# A nanobody against phosphoribosyl-ATP pyrophosphatase

One arginine stands out among the aromatic, aliphatic and acidic side chains at our site on phosphoribosyl-ATP pyrophosphatase from Pedobacter westerhofensis. Our binder is a nanobody, and nothing here has been made or measured: structures and outcomes alike are computed.

Here is the target: MTQIMLFNSKDDQNIENTDKERSPDHLPFNQNFIFQLAEIINLRYNNPHEGSYVNDLRKSGLNKIAQKVGEEAVETVIAALNDTEQEFIGETADLIFHLLVLLREKNVSLQMVTDKLLQRHHEYQK

And here is the starting nanobody: QVQLVESGGGLVQVGGSLRLSCVVSGSDFGLALVGWYRQAPGKRREMVADIFLDDLINYAGSVKGRFTISRDNAKKTSYLQMNNVKPEDTGVYYCRLNGKRDYWGQGTQVTVSS

Predicted structure:
Amino acid sequence: MTQIMLFNSKDDQNIENTDKERSPDHLPFNQNFIFQLAEIINLRYNNPHEGSYVNDLRKSGLNKIAQKVGEEAVETVIAALNDTEQEFIGETADLIFHLLVLLREKNVSLQMVTDKLLQRHHEYQK
Amino acid sequence: QVQLVESGGGLVQVGGSLRLSCVVSGSDFGLALVGWYRQAPGKRREMVADIFLDDLINYAGSVKGRFTISRDNAKKTSYLQMNNVKPEDTGVYYCRLNGKRDYWGQGTQVTVSS
């Protein structure tokens, strides 16, 4: 089984890997998680299996994936204007996730997108 | 309307097995983090296992190797397979759906007897 590691910076400790109730999963602050999530999506595109949400999206095709992005974008705007912080965060998280799936469907990596923004930043600093 | 219905609890002998189910209706399921928590009398509710997507899984150290969480997105259902149960596994087990909103089921009792 291919396991994808979610790495956190040490936000609360050490190296306590275990313990216990502290699961290594209390959500890591991991500043690169969005890149890790993009890679998870890529791996599932390359090795699809039944029951996977990503595989369901992939099978639905470009038009449906693009539609999901639009839906989540509208829900994010509505949440920003009218809803609680929790609902806004939830809609924003779903928008980001589906945008990453759309990128993979178009064979565009998240790195290519961030490189574009970095290039703009470098031009600004000149 | 969102509902989470746990089932499968009951009496089980030490060393035995039990399978809990949580059926979700009224909410998107596939992108939510699904968790199982338990609470023994006089103790705080603690995480037992959770699963995001289909294979990003965490277990409490006390159950790792004995319990297995899984999910079936088509049926909007999560399962907790409990093997080799111990007296300290006794408690009320709750299903949690953490997606755009956070929902909890009403719980199902598991009692481990010798």

We number each chain sequentially, without an antibody scheme. In the starting model, the binder's CDR1 meets the target's Tyr53 and Phe97, CDR2 faces that arginine, Arg44, and CDR3 reaches an acidic patch. Each mutant is built on, and compared with, the best design so far, which we call the template.

## 1. G30L, L31Y and R101N

Against the target, this mutant is predicted to perform far worse than the template. In the template, binder Gly30 grazes target Tyr53, binder Leu31 rests against the target's Tyr53, Asp94 and Phe97, and binder Arg101 pairs with target Glu87. The mutant finds no reliable pose, and we cannot single out a cause.

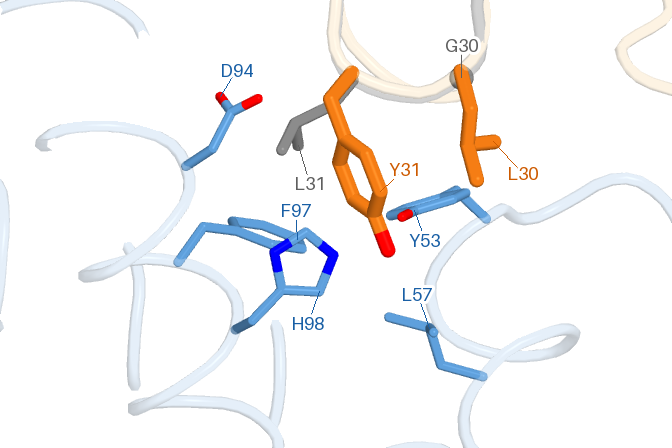
L31Y and G30L overlaid on the template's pose near target Tyr53 and Phe97, with old side chains gray, new ones orange and target residues blue. These views use one predicted model apiece and draw its polar contacts as dashes; some don't hold up in repeat predictions, and the text doesn't count them.

## 2. D102S

Predicted binding with D102S holds, and we keep the template. This CDR3 aspartate has no lasting target contact, and in a shifted pose the serine only brushes target Asp12, so little seems to be at stake.

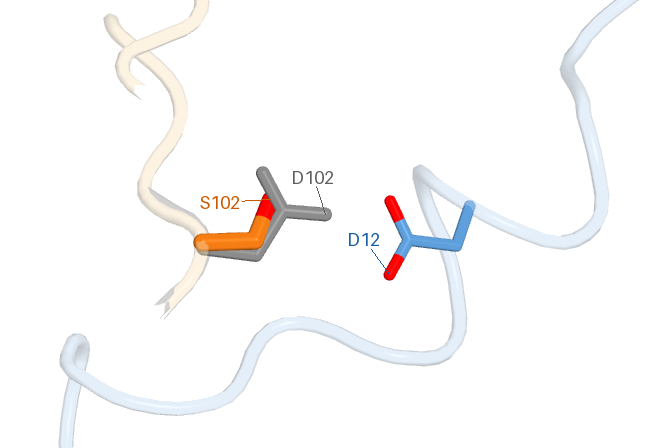
D102S near target Asp12, with the old binder overlaid on the new pose.

## 3. L53F

Computationally, the binder carrying L53F compares unfavorably with the template. Its CDR2 leucine lies against the target's Arg44 and Phe97; phenylalanine keeps Phe97 but trades Arg44 for Leu37 and Val54. The pose moves, and binder Asp28 gains a salt bridge to target Lys68 but approaches the like-charged target Asp94. The ring may be too bulky for the original fit.

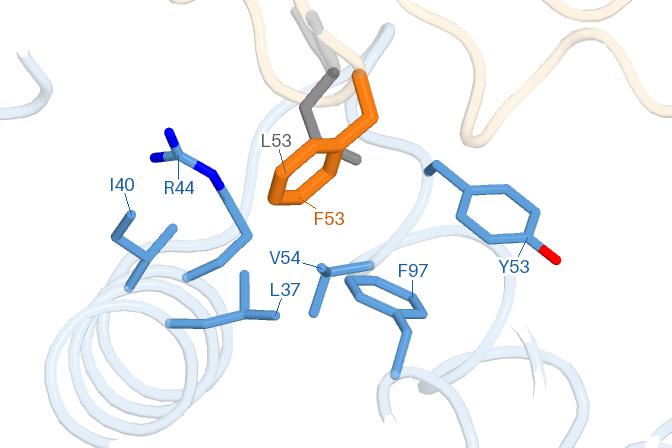
L53F among target Leu37, Arg44, Val54 and Phe97.

## 4. D54N

When D54N is applied, predicted binding weakens sharply. Binder Asp54 forms a salt bridge with target Arg44 and touches target Ser52; with asparagine, the model cannot place the binder confidently. The two side chains are nearly the same shape, which points to the lost charge.

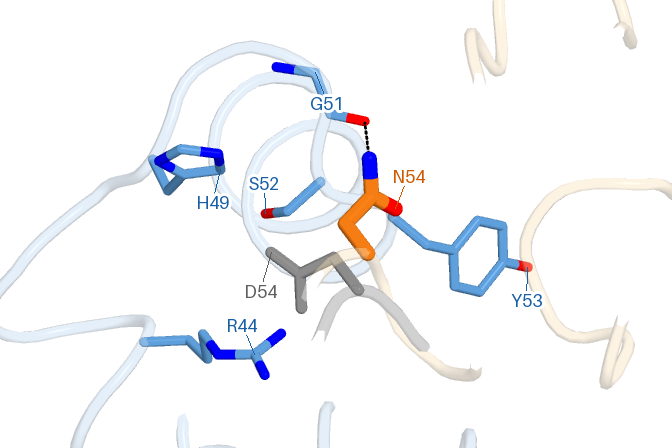
D54N beside target Arg44 and Ser52.

## 5. L31H, L53D and L56R

This form is predicted to do much worse than the template. Three binder leucines become polar or charged: two that meet target Phe97, and Leu56, which skims the target's Ile4, Ile40 and Arg44. No convincing pose remains, plausibly because nonpolar surfaces lose their partners.

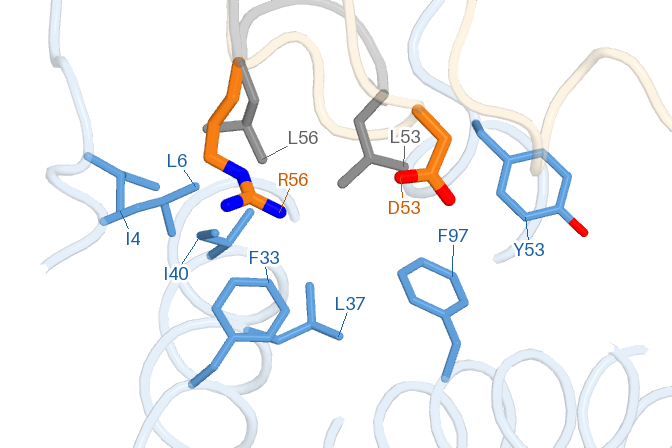
L56R and L53D overlaid on the template's pose near target Ile40 and Phe97.

## 6. D55F, L56P and K100R

Modelled binding holds with these three mutations, and the template stays. In a shifted pose, binder position 55 exchanges its bridge to target Arg44 for nonpolar contact with the target's Phe33, Leu37 and Ile40, while the proline makes no stable contact. Binder Arg100 keeps the lysine's bridges to target Glu72, Glu91 and Asp94 and adds Glu75. Gains and losses may cancel.

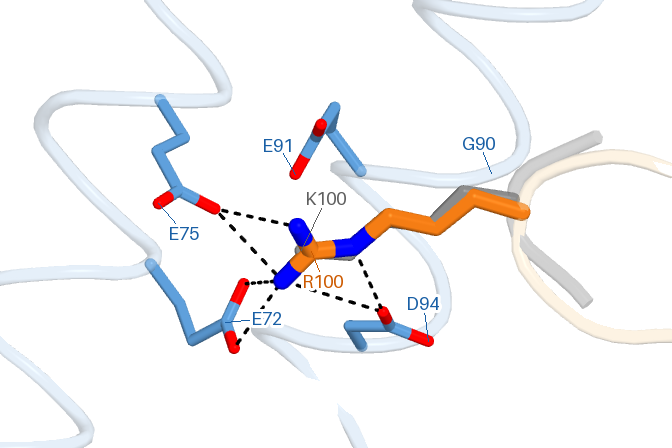
K100R among target Glu72, Glu75, Glu91 and Asp94.

## 7. L31R

Computationally, L31R compares very poorly with the template, leaving no dependable pose. Binder Leu31 sits against the target's Tyr53 and Phe97 rings, and a long, charged side chain probably fits badly there, even with target Asp94 nearby.

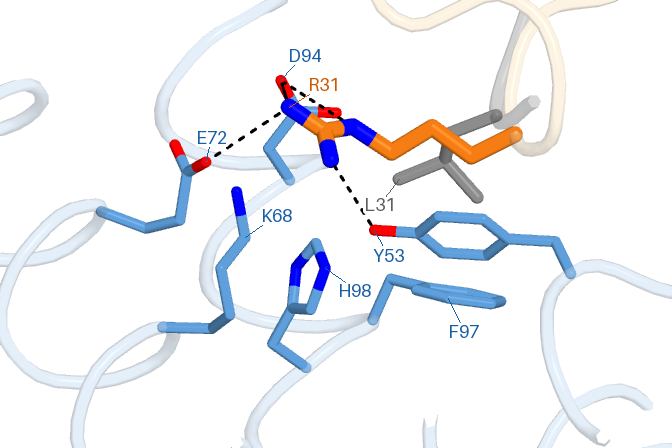
L31R near target Tyr53, Asp94 and Phe97.

## 8. D50I

With D50I, the model expects binding to weaken. Neither side chain at this CDR2 position steadily touches the target. The pose shifts, bringing binder Asp28 near target Asp94 but also adding contacts elsewhere, so the contacts offer no clear explanation.

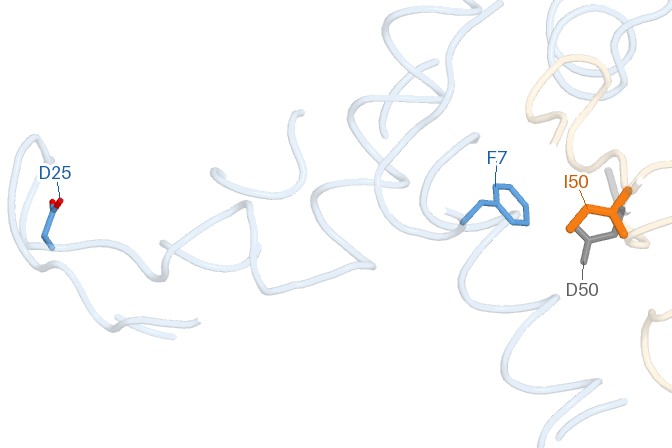
D50I with target Phe7 and Asp25.

## 9. G30V, L31D and D54Y

This mutant is predicted to perform far below the template, with no trustworthy pose. Alongside the valine, it puts a charge where binder Leu31 meets the target's aromatic rings and removes the acid that pairs with target Arg44. Either could be costly.

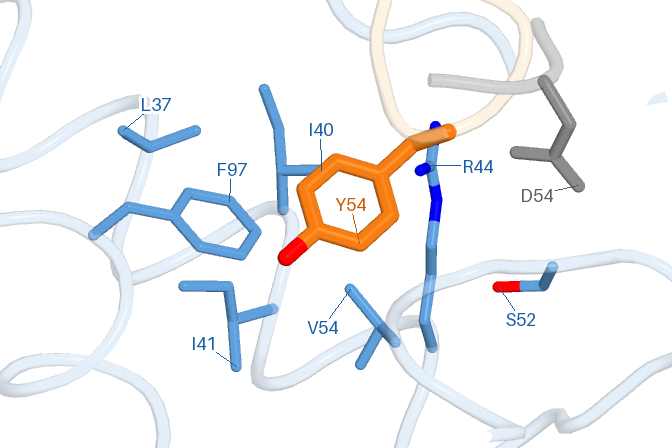
D54Y overlaid on the template's pose near target Arg44 and Ser52.

## 10. G30S, D50E and L53S

Predicted binding worsens greatly, and the pose becomes uncertain. Binder Gly30 and Asp50 offer little contact to lose, whereas a small, polar serine can hardly replace binder Leu53 against target Arg44 and Phe97. That makes L53S a suspect, though it is not isolated.

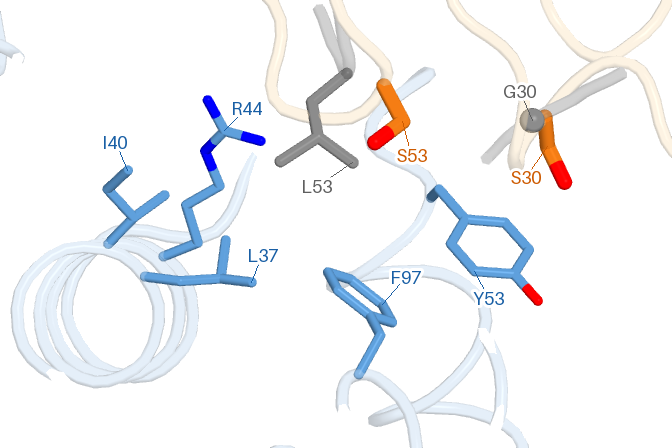
L53S and G30S overlaid on the template's pose near target Arg44, Tyr53 and Phe97.

## 11. D50K, N58H and R101K

In the calculation, this binder compares very unfavorably with the template and has no settled pose. Binder Asp50 and Asn58 have no persistent target contacts, and lysine retains the charge that binder Arg101 presents to target Glu87. The contacts leave this loss unexplained.

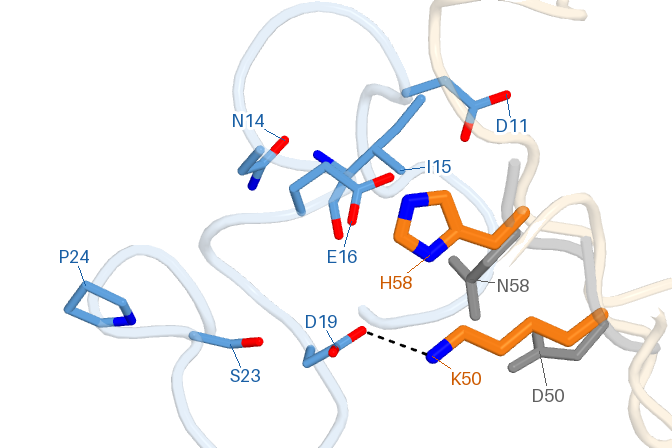
N58H and D50K with target Asp11, Glu16 and Asp19.

## 12. L31F, L53Y and D54Y

With these three aromatic rings, predicted binding weakens severely and no credible pose emerges. The rings may crowd the spaces that two binder leucines occupy beside target Phe97, and binder position 54 again loses its charge opposite target Arg44.

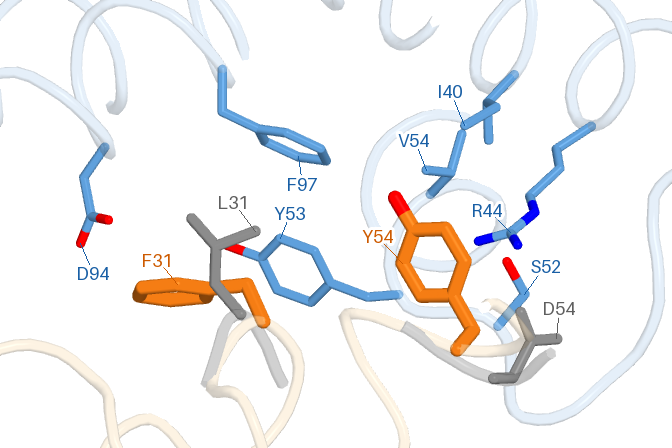
D54Y and L31F overlaid on the template's pose near target Arg44, Tyr53 and Phe97.

## 13. D55K

The D55K form is predicted to perform far worse than the template, without a reliable pose. Binder Asp55 pairs with target Arg44, and lysine presumably turns attraction into repulsion. Recall that the mutant with neutral phenylalanine here held its ground.

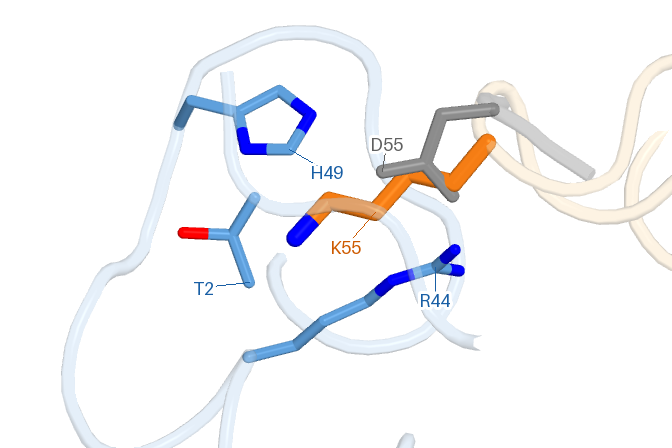
D55K overlaid on the template's pose near target Arg44 and His49.

## 14. L53I, N58Q and K100H

Computed binding worsens, and the model is unsure of the pose. Isoleucine reshapes the binder side chain facing target Phe97, glutamine replaces a residue without steady contact, and histidine is unlikely to sustain binder Lys100's salt bridges. We cannot separate their effects.

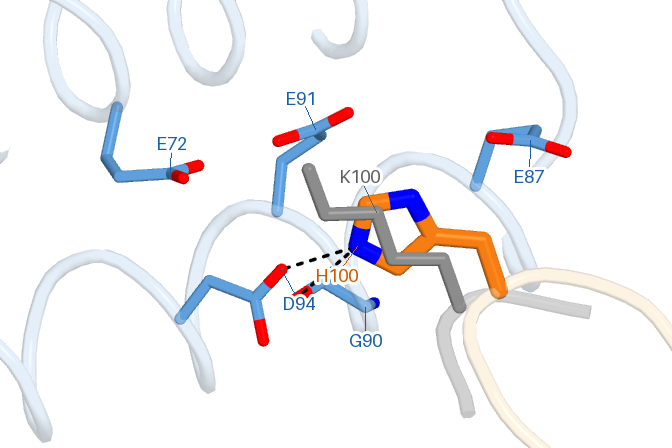
K100H near target Glu72, Glu91 and Asp94.

## 15. D54E

Computationally, the binder carrying D54E compares favorably with the template, and replaces it. Glutamate keeps the bridge to target Arg44 and the contact with target Ser52, and in a shifted pose adds a hydrogen bond to the backbone of target Tyr53. The same charge with longer reach seems to suit this spot.

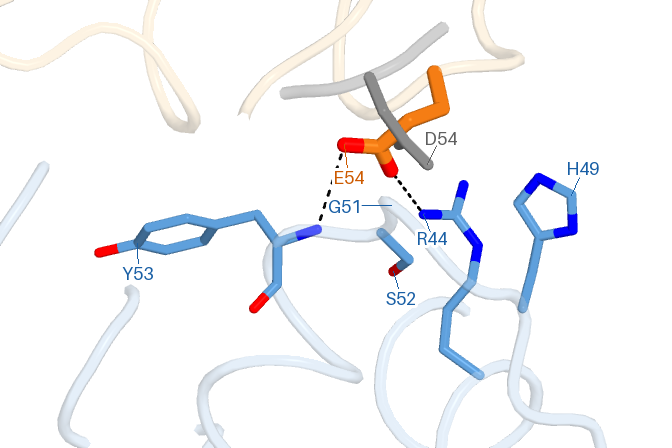
D54E with target Arg44, Ser52 and Tyr53.

## 16. F52W, N98D and D102S

When these mutations are applied, binding is expected to strengthen, and all three enter the template. Binder Phe52 only grazes target Phe33; the larger tryptophan lies against the target's Ile4, Phe33, Leu37 and Phe97. Binder Asp98 makes no lasting contact, and Ser102 just brushes target Gln86. The pose also shifts, separating binder Asp28 from the like-charged target Glu72. Tryptophan is a plausible contributor, but we never see it alone.

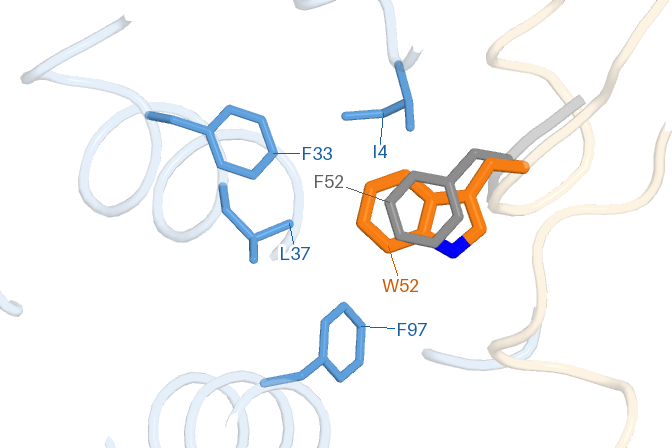
F52W among target Ile4, Phe33, Leu37 and Phe97.

## 17. D55L

The D55L form is predicted to perform on a par with the template, which we keep. The pose shifts, and the binder's leucine leans against target Arg44 where aspartate formed a salt bridge. Arginine's chain offers nonpolar surface, which may make up the difference.

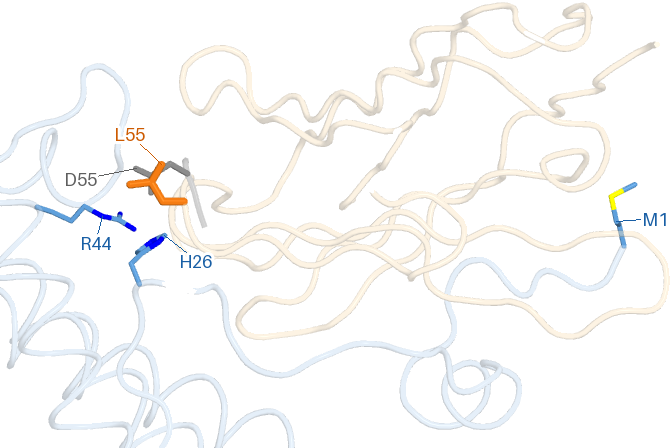
D55L with target Met1, His26 and Arg44.

## 18. G30V, D55L and K100H

Predicted binding improves, and we carry all three mutations forward. In a shifted pose, binder Val30 rests against target Tyr53, which glycine hardly reached, and binder Leu55 trades its predecessor's salt bridge for contact with target Arg44 and His49. Binder His100 gives up the lysine's bridges to target Glu72 and Glu91 but hydrogen-bonds to the target's Gln86, Glu87, Gly90 and Asp94. Each mutation has already appeared in a mutant that did not advance, so context probably matters.

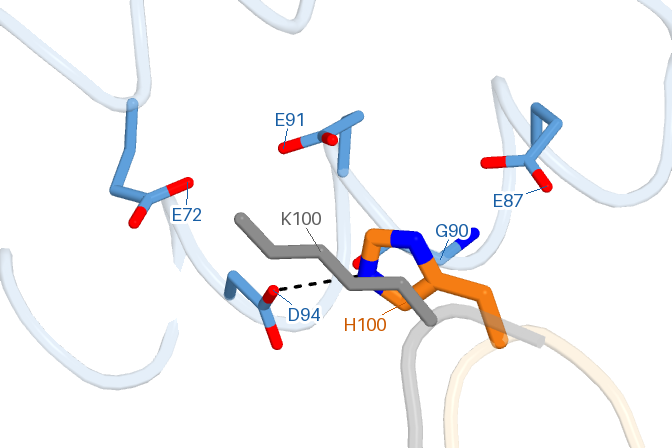
K100H among target Glu87, Gly90, Glu91 and Asp94.

## What this target wants

Our best design carries G30V, F52W, D54E, D55L, N98D, K100H and D102S. It is predicted to bind far better than the starting nanobody, with moderate confidence in the interface.

Here is its sequence: QVQLVESGGGLVQVGGSLRLSCVVSGSDFVLALVGWYRQAPGKRREMVADIWLELLINYAGSVKGRFTISRDNAKKTSYLQMNNVKPEDTGVYYCRLDGHRSYWGQGTQVTVSS

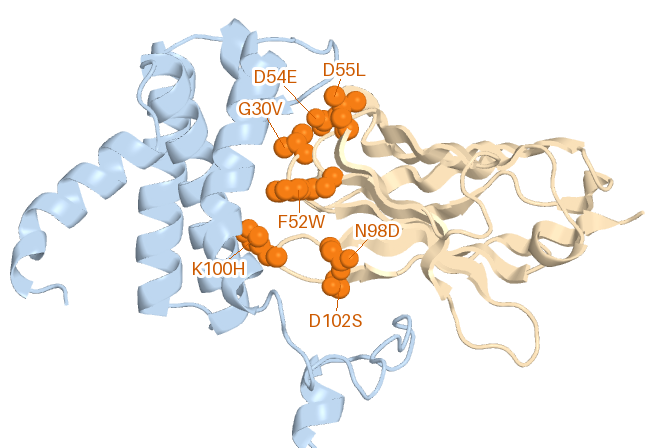
The final complex, with the target pale blue, the binder pale orange and side chains that differ from the start as orange spheres.

The predictions favor a nonpolar center, with binder Leu31 and Leu53 against target Phe97. Around it, binder Val30 meets target Tyr53, and Trp52 covers target Phe33 and Leu37, though both arrived alongside other mutations.

Opposite target Arg44, they favor an acid at binder position 54, preferably glutamate, while position 55 tolerates leucine. At the target's acidic patch, the favored design offers hydrogen bonds from binder His100 and a salt bridge from binder Arg101 to target Glu87.

On the binder, the predictions argue against positive charge at 31 or 55, a ring at 53, a neutral residue at 54, and isoleucine in place of Asp50, even though that position makes no steady contact.